Student: The target is the terminase small subunit from Streptomycetaceae, possibly just one domain: MIADEVRAELDNLAVTSISPGMAAVAVKLAETLDALESGDSPTSQAVVADKLATIMARLRVLAPVKSEGDSVDDIARQRDKRRAEAQSRATGSD
The starting design is an 85-residue minibinder: GSSRAFIAIGNRLANRFEDVAESPEDEEEWDAVMEGIKVLVELASLLDGESGRIILEAAENILDALEEKSDNEDVEEALEFLEEL

Folding the sequences together gives this model.
């Protein structure tokens, strides 16, 4: 579900406490996008997706500098882990 | 960087508009798909490398489907624009 991915992204960015209003709107838009189905207007899907992407991009800009100090090592280790997983998958694939 | 949220948004939108583009029912659906393409391009610009490429490829697939249904010059222009990216 898109709402699940948005919630996870907001937690990773640590922006919910910084901008709870925009974070709540982002989650609501994601829930709306999840609820829109093939029977609903595709115009509505495009508009909701656009607003959600815009808000998420703005929240990424607002992400605290704290990720610079405490999170940087974690990010680097996650990227190393992800790279190692991708390499293992490429070599161990059946 | 790569965002699972942006990727999820892009994939959902692409899947919906691939279906619409296969059989657009009216001009409103047509316009919505073209707006969706603009959103996909924007999402791709917010993503790094591989993820952005996947979203742009989805946009091309949607435009190819529209081109099969219509002689719309805007679709051809959009396809040429995507090739430059």
């Amino acid at each position: 579900m898109i709402a699940d991915e948005v919630r996870a992204e907001l937690d990773n960015l640590a922006v919910t406490s910084i901008s709870p209003g925009m974070a709540a709107v982002a989650v609501k838009l994601a829930e709306t996008l999840d609820a829109l189905e093939s029977g609903d207007s595709p115009t509505s899907q495009a508009v909701v997706a656009d607003k959600l992407a815009t808000i998420m991009a703005r929240l990424r800009v607002l992400a605290p500098v704290k990720s610079e100090g405490d999170s940087v090592d974690d990010i680097a280790r996650q990227r190393d882990k992800r790279r190692a997983e991708a390499q293992s998958r490429a070599t161990g694939s059946d | 960087g790569s965002s699972r949220a942006f990727i999820a948004i892009g994939n959902r939108l692409a899947n919906r508009f691939e279906d619409v583009a296969e059989s657009p029912e009216d001009e409103e659906e047509w316009d919505a798909v073209m707006e969706g393409i603009k959103v996909l391009v924007e999402l791709a610009s917010l993503l790094d490398g591989e993820s952005g490429r996947i979203i742009l490829e989805a946009a091309e697939n949607i435009l190819d489907a529209l081109e099969e249904k219509s002689d719309n010059e805007d679709v051809e222009e959009a396809l040429e624009f995507l090739e430059e990216l």
How does it sit?

Tutor: Every structure and change in binding here is predicted, not measured. The binder's first helix lays F6, I9, L13 and F17 across a largely nonpolar target surface, including L33, P42, A49, A53 and M56. Binder R4 and R12 form salt bridges with target E5 and D34. The second helix rests alongside, around target T43 to A57.

Student: What does a first step of A5S+L13Y+L46I do to the binder?

Tutor: The predicted effect is strongly negative. Binder A5 lay against target E5, V6 and E9, L13 against Q45 and A49, and L46 against A57. The variant has no reliable placement, and the three mutations cannot be separated.

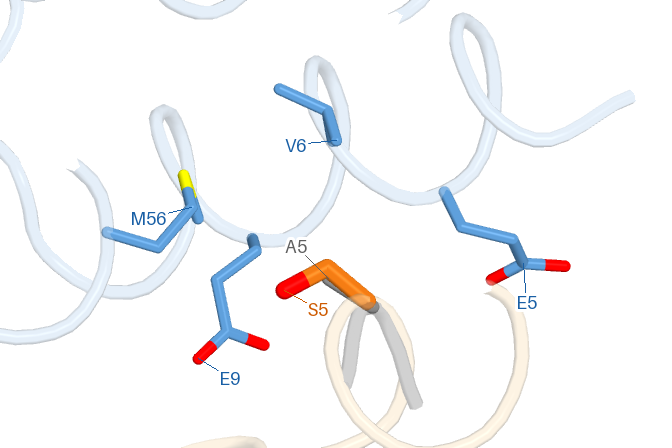
A5S overlaid on the earlier pose near target E5, V6 and E9, with the old side chain gray, the new orange and target residues blue. In every panel, a dashed line is a polar contact in that particular model; the discussion ignores those that don't recur across predictions.

Student: And L13Y+E35D?

Tutor: Again the predicted effect is strongly negative, with no dependable pose. Binder E35 only grazed target A46, so I suspect the tyrosine, common to both steps. Its ring may not fit where leucine meets target Q45 and A49.

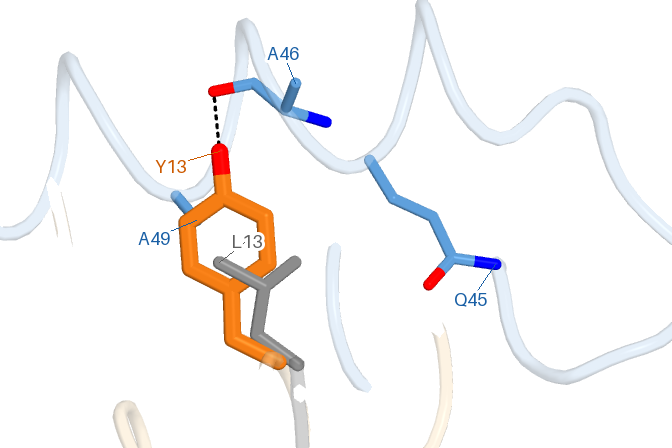
L13Y beside target Q45, A46 and A49.

Student: What about S3E+L46N?

Tutor: The predicted effect is neutral, so the start remains the current lead. Binder N46 trades leucine's packing on target A57 for a backbone hydrogen bond with R60, while position 3 still only brushes target E9. Neither position seems demanding.

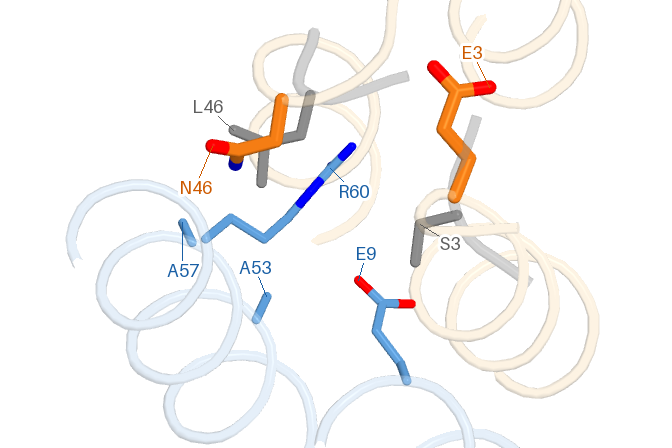
L46N and S3E with target E9, A57 and R60.

Student: How does I9S+L13F fare?

Tutor: Its predicted effect is large and negative, leaving no trustworthy pose. Binder I9 nestled among target L33, A49 and L52, which small, polar serine would cover poorly. Position 13 also receives another ring. Either could be responsible.

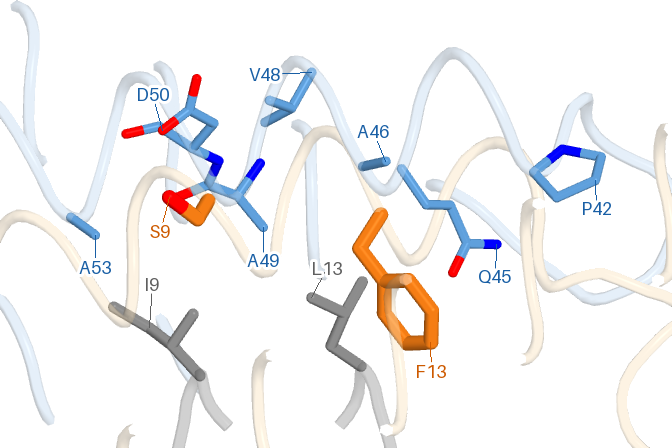
I9S and L13F overlaid on the earlier pose near target Q45, A49 and A53.

Student: What happens with G1S+A32G?

Tutor: The predicted effect is positive, and this becomes the current lead. Binder S1 makes only glancing contacts, and G32 skims target P42 and T43, where alanine packed. Elsewhere, binder I7 gains target I75, and binder N11 and N15 hydrogen-bond to target R79. Losing a methyl may let the helices settle differently, but neither mutation is isolated.

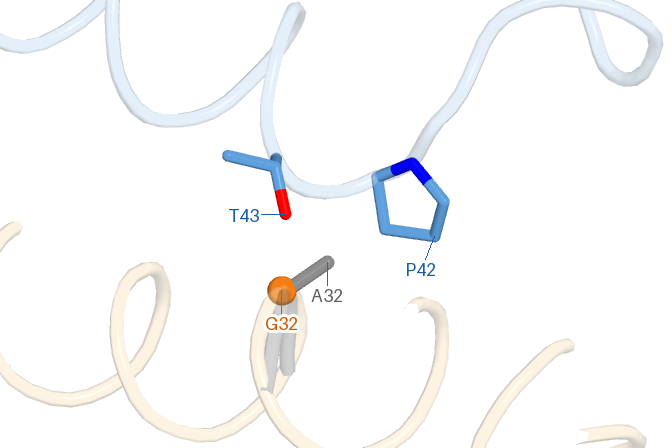
A32G near target P42 and T43, with the old binder overlaid on the new pose.

Student: Next, L43P+I55L?

Tutor: That has a negative predicted effect. Binder position 43 loses its light touch on target A53, and position 55 its packing on target I75. The pose moves, and binder I9 leaves target A49. Proline lacks the backbone hydrogen a helix needs, so it may distort the second helix.

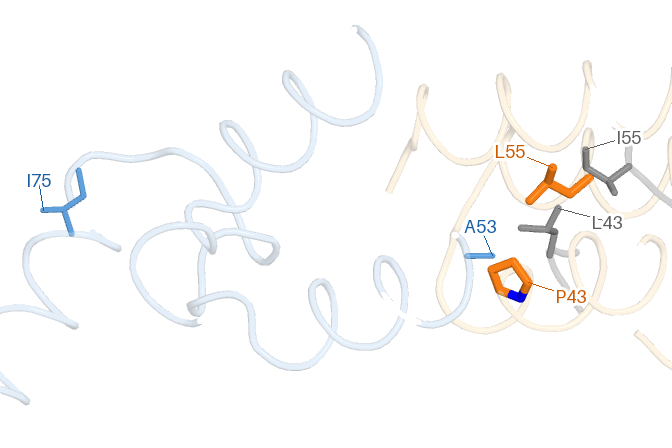
I55L and L43P with target A53 and I75.

Student: And A5V+R16L+L56A?

Tutor: The predicted effect is neutral, so none is kept. In a shifted pose, binder V5 adds packing on target E5 and M56. Binder L16 packs against target L36, E37 and Q45 and has a backbone hydrogen bond with S38, but loses arginine's bond to D40. Binder position 56 stays off the interface. Gains and losses may cancel.

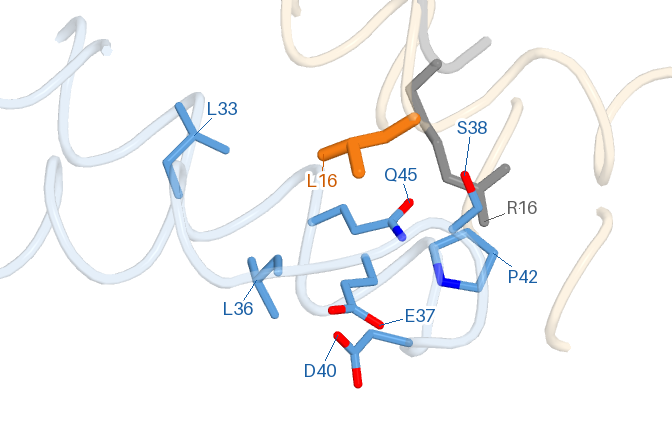
R16L among target L36, E37, S38, D40 and Q45.

Student: What about R16L+E67R?

Tutor: Here the predicted effect is positive, and both enter the current lead. Binder L16 exchanges arginine's hydrogen bonds to the target's S38 and D40 backbone for packing on E37 and Q45. The pose shifts, bringing binder I9 and R12 against target L33, while the I7 and N11 contacts with target I75 and R79 go. Binder R67 makes no lasting contact. Leucine may seat the helix better, but it brought no net gain with its previous partners.

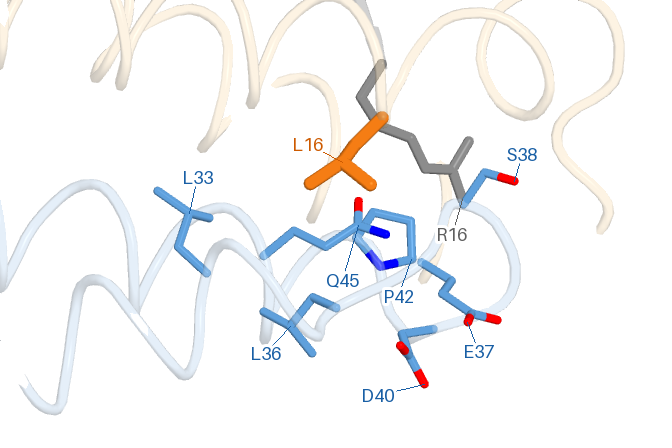
R16L with target L33, E37, S38, D40 and Q45.

Student: What does A8L+D48S do?

Tutor: Its predicted effect is negligible. Binder L8 rests on target E5 as alanine did, and loop position 48 stays clear of the target. The larger side chain apparently finds nothing more to fill.

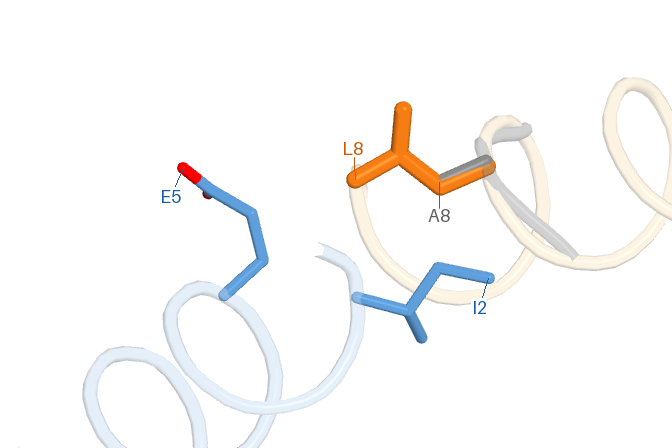
A8L near target I2 and E5, with the old binder overlaid on the new pose.

Student: And A5V+R12K+I37V?

Tutor: This step has a positive predicted effect and becomes the current lead. Binder V5 extends alanine's contact with target E9 to E5, V6 and M56. Binder K12 keeps arginine's packing on target I2 and L33 and its hydrogen bonds to the D34 and L36 backbone, and now also packs on D34. Binder V37 is off the interface, while S2 gains hydrogen bonds to target E9. Fuller packing plausibly helps, though A5V was also part of a neutral step.

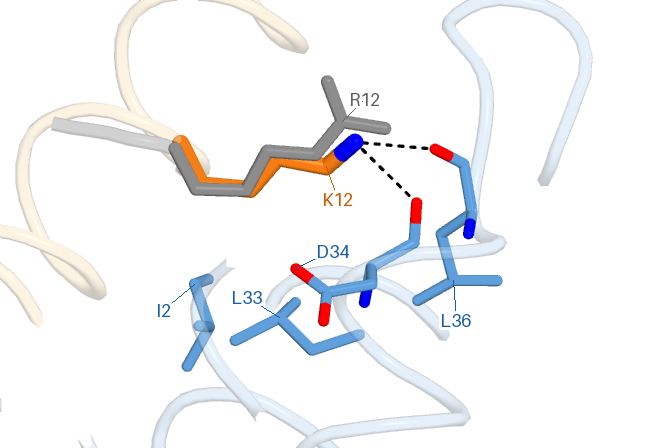
R12K with target I2, L33, D34 and L36.

Student: How about S2T+N72S?

Tutor: The predicted effect is neutral. Binder T2 retains a hydroxyl and the hydrogen bonds to target E9, and adds packing on E9 and R60. However, binder F6 slips off target M56. Binder position 72 remains away from the interface.

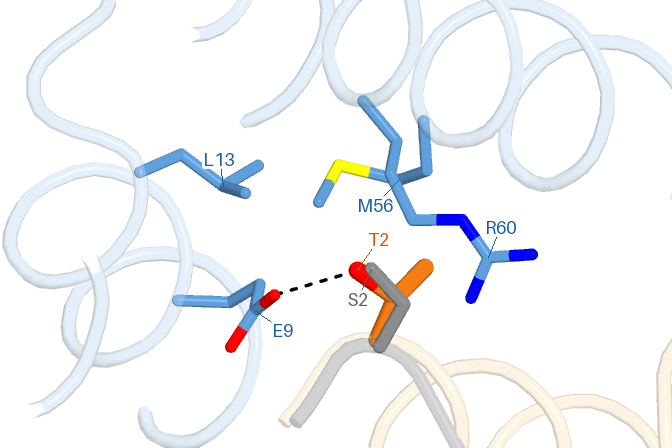
S2T near target E9, M56 and R60.

Student: What follows from F6Y+F17A?

Tutor: A negative predicted effect. Binder F6 covered target A53, M56 and A57, whereas tyrosine holds only A53. Binder A17 loses phenylalanine's packing on target P42 and scarcely reaches Q45. Both thin the nonpolar contact, so either may contribute.

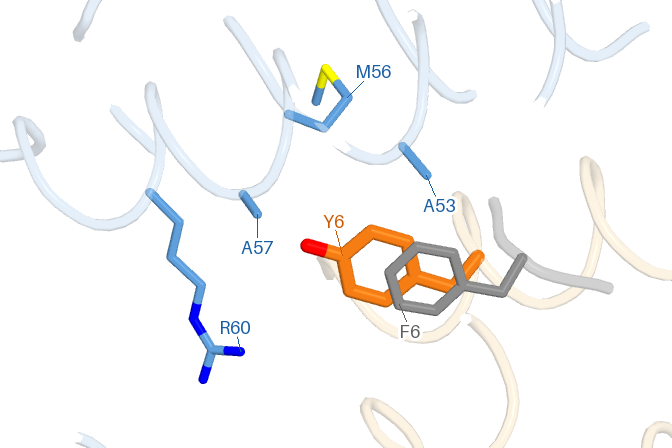
F6Y with target A53, M56 and A57.

Student: And F6H+E29R?

Tutor: The predicted effect is negative here too. Binder H6 keeps phenylalanine's three partners and hydrogen-bonds to the target's A53 backbone. Binder R29 stays on target P42 and bonds to the S38 backbone, but binder S2 loses its bonds to target E9. As with tyrosine, a more polar ring may suit this greasy patch poorly, though neither substitution appears alone.

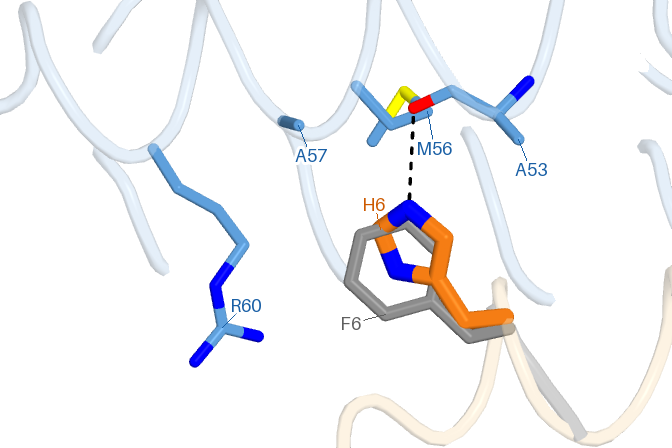
F6H with target A53, M56 and A57.

Student: What about S2T+A8L?

Tutor: Together their predicted effect is neutral. Binder T2 again adds packing on target E9 and R60 as F6 loses M56. Binder L8 leans on target E5, which alanine hardly reached. Extra contact at these edges seems to buy little.

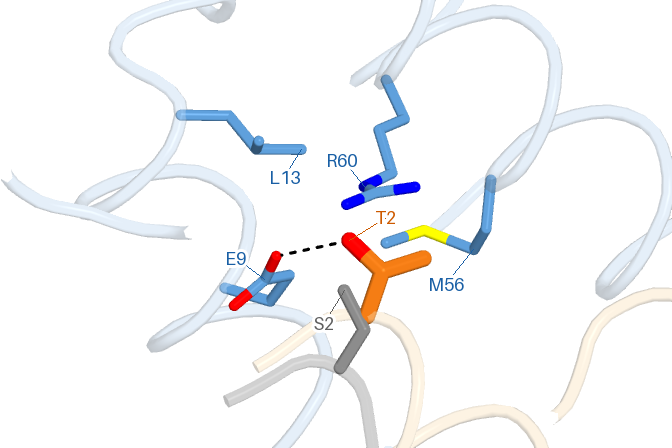
S2T beside target E9, M56 and R60.

Student: How does R4H+I9V+E28D do?

Tutor: The predicted effect amounts to no real change. Binder H4 gives up the salt bridge to target E5, suggesting that it is dispensable. Binder V9 loses target A53 but keeps L33, A49 and L52. Binder position 28 only grazes target T43 either way.

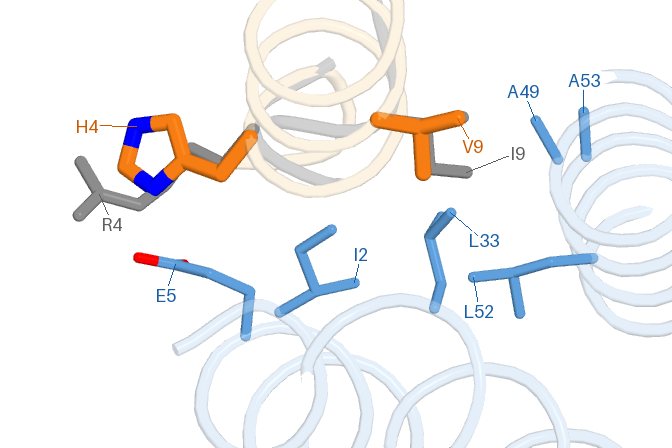
I9V and R4H with target E5, L33, A49, L52 and A53.

Student: And L13I+F17M?

Tutor: Their predicted effect is also neutral. Binder I13 preserves leucine's packing on target Q45 and A49, and M17 keeps target P42 while losing Q45. Both remain sizeable and nonpolar, which probably explains the tolerance.

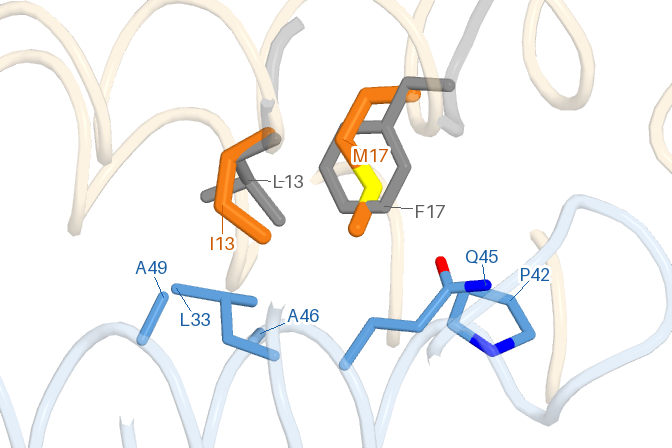
L13I and F17M with target P42, Q45 and A49.

Student: What does I9V+L16I do?

Tutor: The predicted effect is strongly negative. Binder V9 now loses both target L52 and A53, picking up I2. Binder I16 swaps target L36 for S38, and binder V5, F6 and K12 each lose some packing. Since I9V was tolerated earlier, I suspect that isoleucine's branch near the backbone fits poorly at 16, or that the two mutations clash.

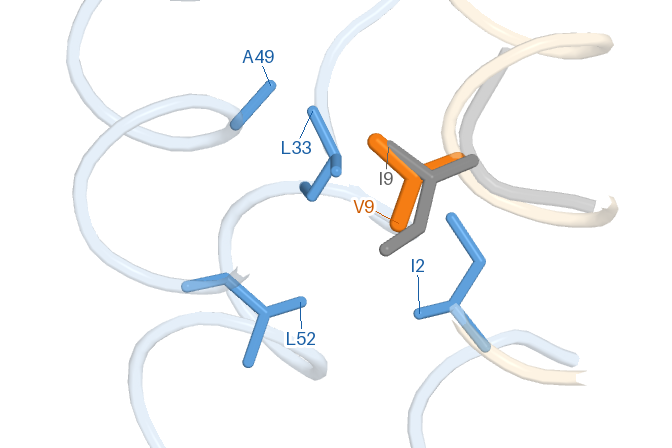
I9V near target I2, L33, A49 and L52, with the old binder overlaid on the new pose.

Student: Which design is best overall?

Tutor: The current lead, carrying G1S+A5V+R12K+R16L+A32G+I37V+E67R: SSSRVFIAIGNKLANLFEDVAESPEDEEEWDGVMEGVKVLVELASLLDGESGRIILEAAENILDALREKSDNEDVEEALEFLEEL
Their combined predicted effect is strongly positive relative to the start, and the modelled interface is confident.

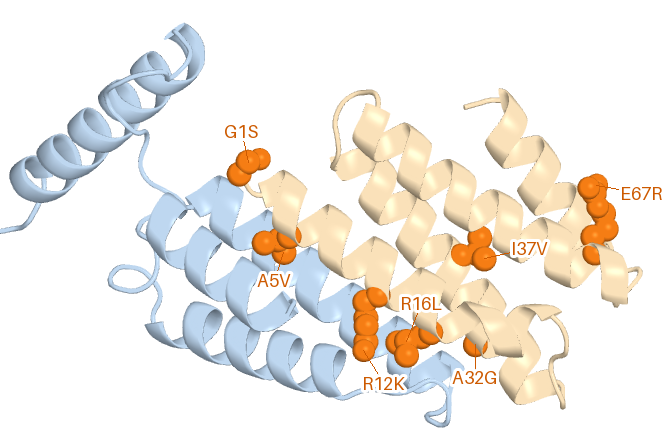
The final complex, with the target pale blue, the binder pale orange and side chains that differ from the start as orange spheres.

Student: So what does this target want from a binder?

Tutor: The predictions favor a nonpolar stripe along the binder's first helix. That means valine at 5 against target V6 and M56, phenylalanine at 6 over A53, M56 and A57, and isoleucine at 9 among L33, A49 and L52. It continues with leucine or isoleucine at 13 on target Q45 and A49, leucine at 16 by L36 and E37, and phenylalanine or methionine at 17 on P42. At the rim, the best design has lysine at 12 bonding to the target's backbone at D34 and L36, and glycine at 32.

They disfavor designs with aromatic rings at binder position 13, more polar rings at 6, serine at 9, alanine at 17, proline at 43, or valine at 9 together with isoleucine at 16. Because mutations always come in groups, each of these preferences is an inference.